Our target is RecR, a bacterial protein involved in repairing DNA by recombination. The site is a mostly helical surface, where a hydrophobic patch is bordered by charged side chains.

Here is the target: MIDQFERLPGIGPRTAQRLALHLLRQPEDQIRAFAEALLAARSQVGQCQTCFHLSAEPLCDICRDGTRCDQLLCVVADSRDLLALERTREYKGRYHVLGGLISPMDGIGPDMLQIPSLIQRVDRDGISEVILALTPSVEGDTTSLYLARLLKPFTQVSRIAYGLPVGSELEYADEVTLTRALEGRRAMQ

And here is the starting design, a minibinder of 72 residues: MKKISEAEYFMEVMSDKLKKEFEKLKEKYPNESDDRLAASLGFMIEDGLFDDDELYESWREFKEEYERKYLQ

Predicted structure:
Amino acid sequence: MIDQFERLPGIGPRTAQRLALHLLRQPEDQIRAFAEALLAARSQVGQCQTCFHLSAEPLCDICRDGTRCDQLLCVVADSRDLLALERTREYKGRYHVLGGLISPMDGIGPDMLQIPSLIQRVDRDGISEVILALTPSVEGDTTSLYLARLLKPFTQVSRIAYGLPVGSELEYADEVTLTRALEGRRAMQ
Amino acid sequence: MKKISEAEYFMEVMSDKLKKEFEKLKEKYPNESDDRLAASLGFMIEDGLFDDDELYESWREFKEEYERKYLQ
């Protein structure tokens, strides 16, 4: 149990032990409910067919939302970043979730991510602007440059402006910081 | 019989042109390892993001020599 909690991001050995001991003190029916909820979520939640955000339905709530601008596409590495941007309540377009970043050191190339589907989606749907909301890390910048080069023939490409520290994750940024970053986006050349 | 990493070899033999680009990455990402920066630089060069034939040639020469010496 402790070893499994340690596999979670941001969970160190002491926190993992504290969580495990807390759960072991709970009534068995509460532990069973917790385990069943984990298994149910894992089996019922897949990826949106269009944007690859986590979804229990074939299309996620955002892709089904007819009030959203269908010409504006925000590219994020994972669903956590999508949810962070949604907390601002300022973004009115749609998303594309890559499932990661290009990482040559880790052997992660463009074909292992939702990049081919992004290119096809932009061309097929006549997207007028793609906003790259990728973390300002070496992998995020590499991915942004790669995407900008491929997408520029089809659409306007911009990148979220950073008041965010280098290496920071969007998930942990506050709403004002994310809102200002989206408003300050710049076109990529 | 010392086996050195690709990044260690890169740091020893890189051309002035490659070194200039690598130093830009180090300034931009001061907390990243040399191995990670070198791998990303190589990807960007090989994918043609720089549009620079001399930079590409320098990178290819380095890769071929490293592979010949240390990977067989």
């Amino acid at each position: 149990m402790i070893d499994q909690f340690e596999r979670l991001p941001g969970i160190g050995p002491r926190t993992a032990q504290r969580l495990a001991l807390h759960l072991l003190r709970q009534p068995e029916d509460q532990i069973r409910a917790f385990a069943e909820a984990l298994l149910a979520a894992r089996s019922q939640v897949g990826q949106c067919q269009t944007c690859f955000h986590l979804s229990a339905e074939p299309l996620c709530d955002i892709c089904r939302d007819g009030t959203r601008c269908d010409q504006l596409l925000c590219v994020v590495a994972d669903s956590r970043d999508l949810l962070a941007l949604e907390r601002t309540r300022e973004y009115k377009g749609r998303y594309h979730v890559l499932g990661g970043l290009i990482s040559p050191m880790d052997g992660i190339g463009p074909d292992m991510l939702q990049i081919p589907s992004l290119i096809q989606r932009v061309d097929r749907d006549g997207i007028s602007e793609v906003i790259l909301a990728l973390t300002p890390s070496v992998e995020g910048d590499t991915t942004s440059l790669y995407l900008a080069r491929l997408l520029k023939p089809f659409t306007q490409v911009s990148r979220i402006a950073y008041g965010l520290p280098v290496g920071s994750e969007l998930e942990y940024a506050d709403e004002v910081t994310l809102t200002r970053a989206l408003e300050g986006r710049r076109a990529m050349q | 019989m010392k086996k050195i990493s690709e990044a260690e070899y890169f740091m020893e033999v890189m051309s002035d042109k490659l070194k200039k680009e690598f130093e830009k990455l180090k300034e931009k990402y001061p907390n990243e390892s040399d191995d990670r920066l070198a791998a990303s630089l190589g990807f960007m060069i090989e994918d043609g993001l720089f549009d620079d034939d001399e930079l590409y040639e320098s990178w290819r020469e380095f890769k071929e020599e490293y592979e010949r010496k240390y990977l067989q």

Every structure and effect described here comes from computation, with nothing measured at the bench.

At the start, the binder's third helix lies across the site. Its Phe43 nestles among the target's Ile102, Pro104, Pro110, Thr142 and Tyr146, while Tyr29, in the preceding loop, hydrogen-bonds to the target's Asp141. Salt bridges join the binder's Lys28, Arg36 and Asp47 to the target's Asp141, Glu139 and Arg149, respectively. Each variant is made from, and compared with, the best design so far, which we'll call the working design.

We begin with E27K, which is predicted to be harmless but no help. In the binder's second helix, neither glutamate nor lysine keeps any hold on the target. Elsewhere some packing is gained and some polar contacts are lost, and the working design stays as it is.

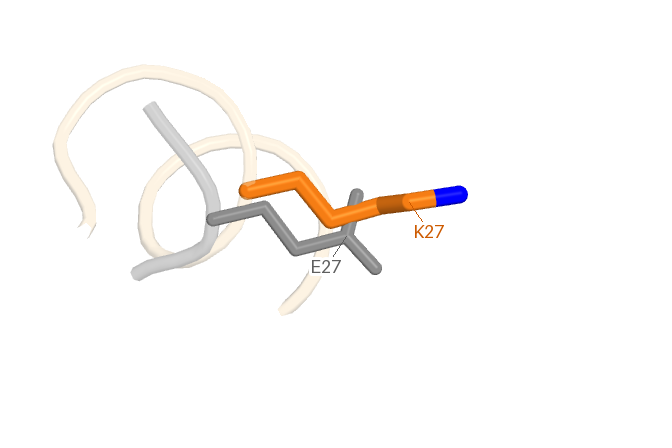
E27K, with the old binder overlaid on the new pose, the old side chain gray and the new orange; target residues, otherwise blue, are too distant to appear. Here and below, any dashes link polar atoms that lie close in one sampled model; some don't hold up in repeat predictions, and the text doesn't count them.

Next come Y29F, L37H and G48K, and the predicted effect is negative. Phe29 still lies against the target's Val138 and Asp141, but without a hydroxyl it loses the hydrogen bond. His37 only grazes Val138, where leucine fitted snugly. Lys48 hardly reaches the target's Arg149, which loses its bonds to the binder's Asp47. Any of these could contribute, and we keep none of the edits.

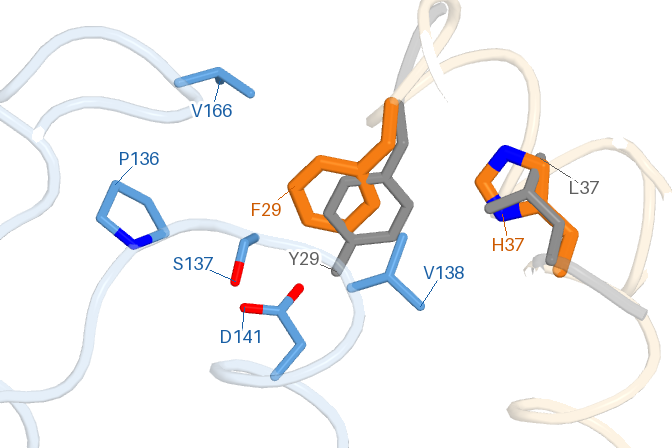
Y29F and L37H, with target residues including Ser137, Val138 and Asp141.

K28Q with A39Y is computed to be neutral. Gln28 trades the salt bridge to the target's Asp141 for glancing contacts, while Tyr39 meets the target's Pro104 and Met105, as alanine did. There seems to be room for a ring here, but the pair is not adopted.

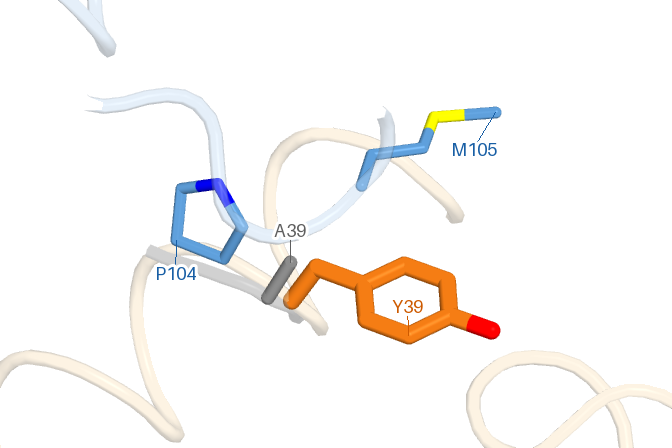
A39Y beside the target's Pro104 and Met105, with the old binder overlaid on the new pose.

Y29K, L37V and M44T together are predicted to weaken binding greatly. The binder can no longer be placed reliably, so we can reason only from the old contacts. Tyr29 and Leu37 both covered the target's Val138, and Met44 brushed its Thr142 and Leu145. A charge and shorter side chains plausibly strip away that hydrophobic cover.

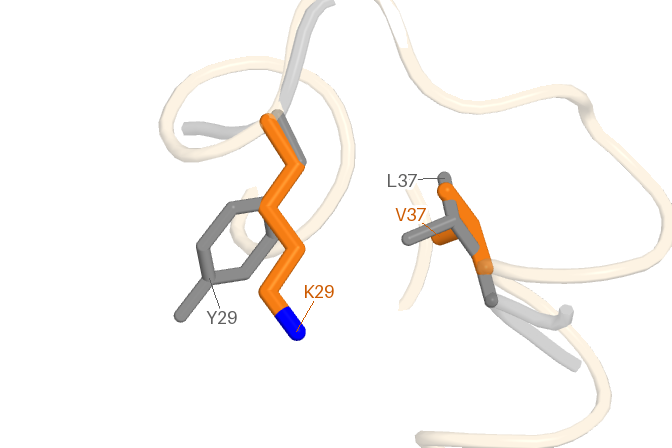
Y29K and L37V, with the old binder overlaid on the new pose and no target residue near enough to draw.

Now take S40W and F43Y, a pair computed to be strongly unfavorable. No trustworthy arrangement of the complex emerges. Ser40 sat close to the target's Pro104, Val138 and Thr142, where tryptophan may be too bulky, and Tyr43 would bring a hydroxyl into a largely nonpolar pocket. Either could be responsible.

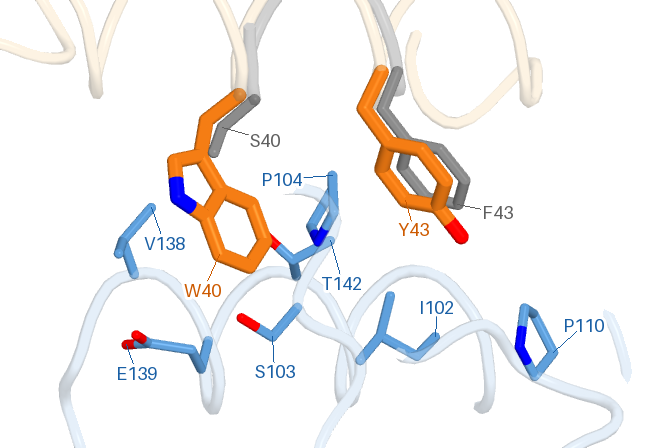
S40W and F43Y in overlay, near target residues including Ile102, Pro104, Val138 and Thr142.

K28Q returns with D47N, and this variant is predicted to strengthen binding. Gln28 again gives up its salt bridge. Asn47 stays against the target's Tyr146 but loses the salt bridge and backbone hydrogen bond to Arg149, which now pairs with the binder's Asp51. The earlier neutral result with K28Q hints that D47N matters, though neither is tested alone. Both enter the working design.

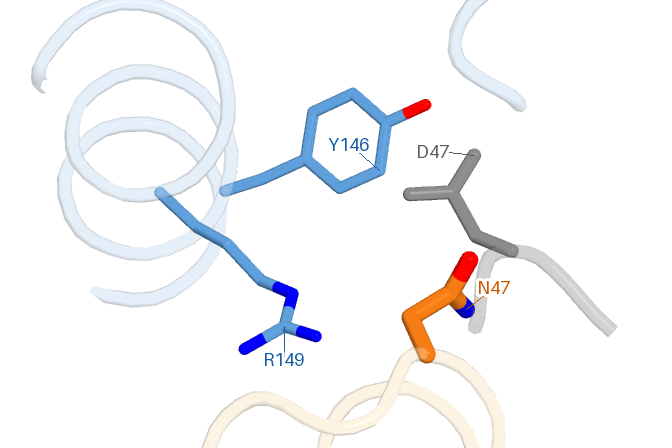
D47N with the target's Tyr146 and Arg149.

For F43I, N47Y and D51W, the predicted effect is strongly negative, and the binder's placement becomes uncertain. Isoleucine removes the ring from the hydrophobic pocket, tyrosine adds bulk beside the target's Tyr146, and tryptophan cannot keep the new salt bridge to its Arg149. We can't tell how the damage is shared.

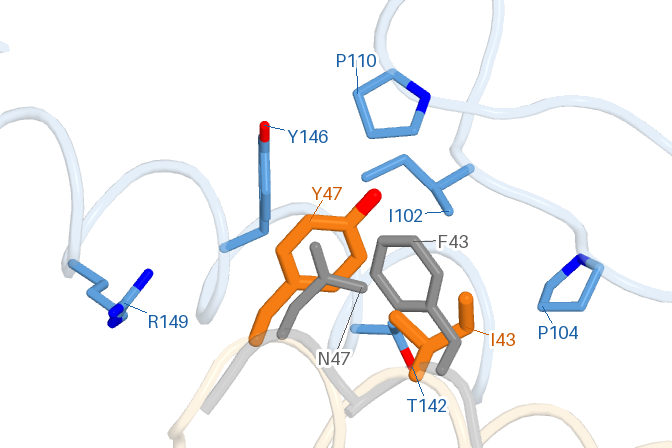
F43I and N47Y, with target residues including Pro104, Pro110, Tyr146 and Arg149.

K69L alone is computed to make no real difference. The position is in the binder's fourth helix, and neither side chain has a lasting contact with the target. Lys69 stays.

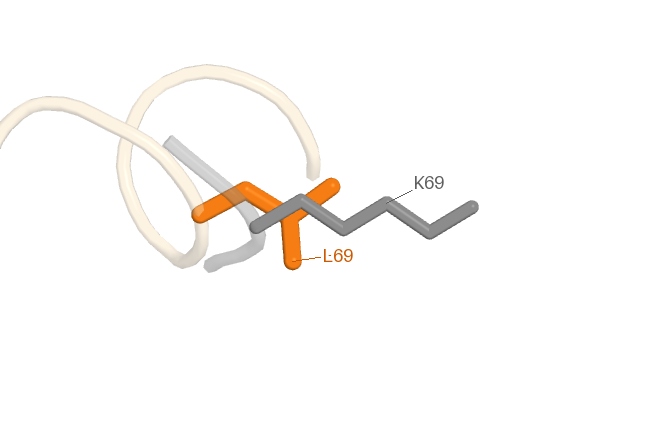
K69L, with no target residue within drawing range.

Another single edit, Y29L, is predicted to be very harmful. Tyrosine rested against the target's Ser137, Val138 and Asp141 and hydrogen-bonded to the last, whereas the leucine variant finds no convincing fit. Here the loss does belong to one position. Hydrophobicity is apparently not enough, and the ring, the hydroxyl or both seem to be needed.

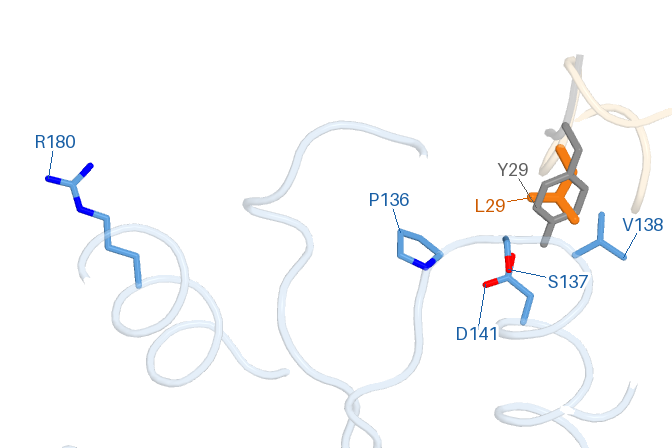
Y29L, with target residues including Ser137, Val138 and Asp141.

The combination of D35I, R36V and L49D is computed to be highly unfavorable, leaving the binding mode unresolved. Asp35 and Arg36 lay against the target's Met105, and Arg36 also paired with its Glu139, which valine cannot do. Leu49 covered the target's Leu145, Tyr146 and Arg149, so aspartate may pay a price for burying its charge there.

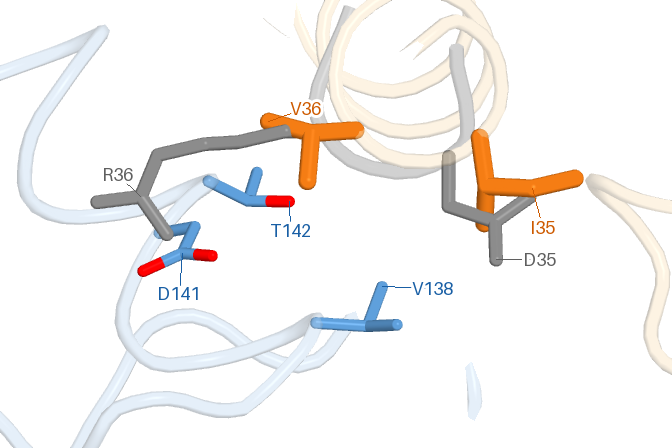
D35I and R36V in overlay, with the target's Val138, Asp141 and Thr142.

A39Y with F43V is predicted to weaken binding sharply, and there is no dependable complex to inspect. Because Tyr39 was tolerated earlier, suspicion falls on Val43, which is probably too small to span the pocket from the target's Ile102 to Tyr146. The working design is unchanged.

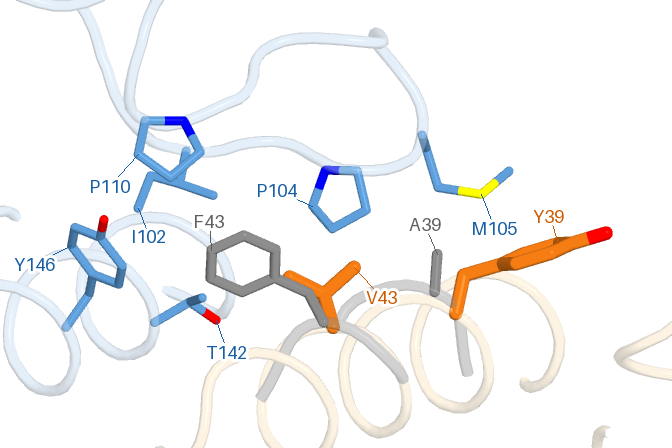
A39Y and F43V, with target residues including Ile102, Pro104, Met105 and Tyr146.

With E27K, S40V and F50I, the predicted effect is slightly positive. Where serine only skimmed the surface, Val40 settles against the target's Pro104 and Val138, nonpolar partners that suit it. Positions 27 and 50 make no stable target contact before or after. The binder's Glu32 also loses its close approach to the like-charged Glu139 of the target, while Leu37 loses its packing with Val138. Valine is a plausible but unproven source of the gain, and all three edits go forward.

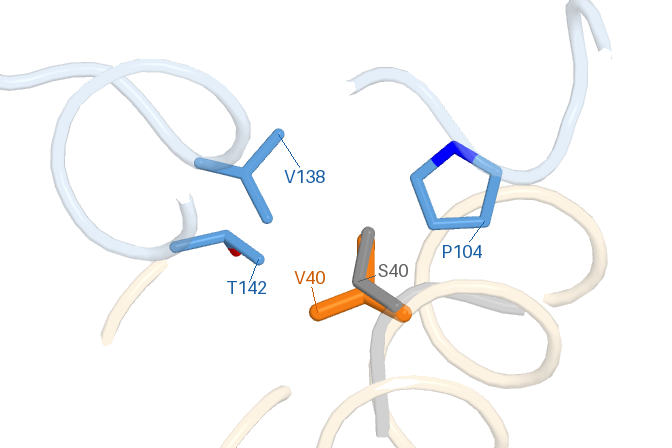
S40V with the target's Pro104, Val138 and Thr142.

E6M, R36K and A39Y are predicted to be slightly helpful. Position 6, in the first helix, stays out of the interface. Lys36 keeps arginine's contact with the target's Met105 and its salt bridge to Glu139, but drops one that arginine had formed with Asp106. Tyr39 has the same partners as alanine, and the binder's Glu32 is back near Glu139. These contacts don't explain the small gain, but the edits join the working design.

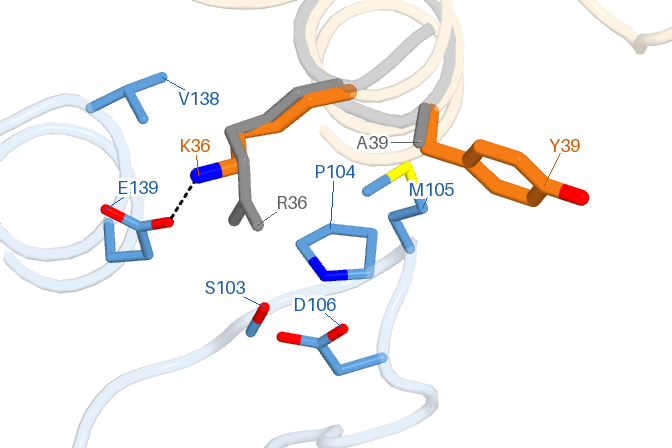
R36K and A39Y, with target residues including Pro104, Met105, Asp106 and Glu139.

Then we have Y29L, D35I and Y39L, whose predicted effect is large and negative. The model cannot settle on a position for the binder. Losing Tyr29, with its hydrogen bond to the target's Asp141, was very damaging alone and could be enough here. We therefore learn little about the other two edits, which lie by the target's Met105, and the variant is set aside.

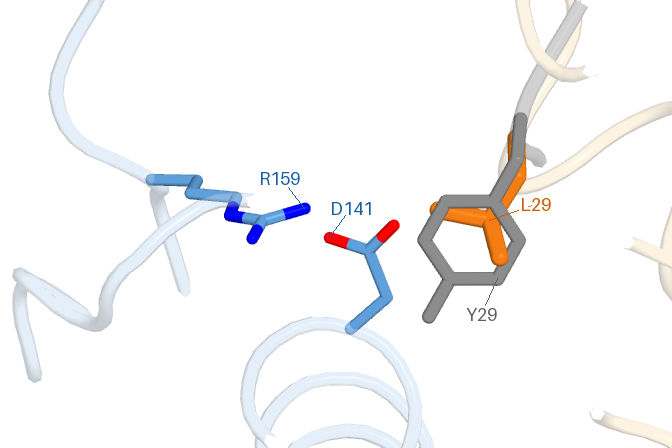
Y29L in overlay, with the target's Asp141 and Arg159.

Q28Y, on its own, is computed to be favorable. Glutamine made only a passing contact with the target's Val176. Tyrosine reaches from the binder's second helix to lie against the target's Arg180 and hydrogen-bond to its Glu183. The gain likely comes from a flat ring that suits arginine and a hydroxyl that suits a carboxylate, and we keep the edit.

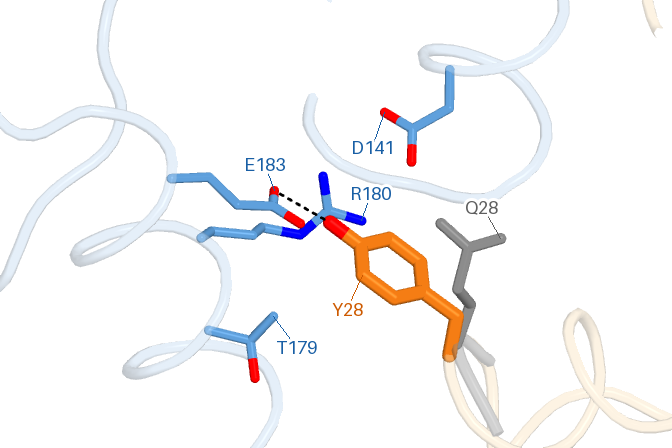
Q28Y with the target's Asp141, Thr179, Arg180 and Glu183.

That gives us the best design overall, predicted to be far more favorable than the start, with a confidently modelled interface. Relative to the start it carries E6M, E27K, K28Y, R36K, A39Y, S40V, D47N and F50I.

Here is its sequence: MKKISMAEYFMEVMSDKLKKEFEKLKKYYPNESDDKLAYVLGFMIENGLIDDDELYESWREFKEEYERKYLQ

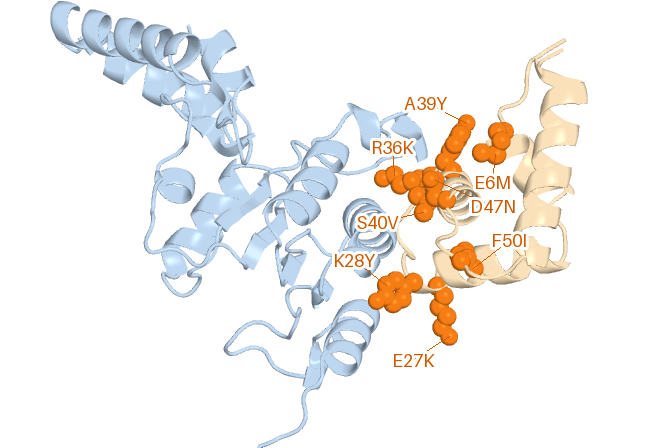
The whole final complex, with the target pale blue, the binder pale orange and side chains that differ from the start as orange spheres.

So what does RecR want from a binder? The predictions favor aromatic anchors: Tyr29 against the target's Val138 and Asp141, and Phe43 in the pocket around its Pro104 and Tyr146. Every variant that replaces either fares worse, although only position 29 is tested alone. A further tyrosine at binder position 28 extends the interface to the target's Arg180 and Glu183.

Around those anchors, the evidence comes from combined edits. On the binder, it favors a small hydrophobic residue at 40, a positive charge at 36, neutral asparagine at 47 and leucine at 49, while 39 accepts alanine or tyrosine. It counsels against aliphatic replacements for the anchors and, less certainly, against great bulk at 40 or a charge at 49. Single edits away from the interface, at 27 and 69, are predicted to change little.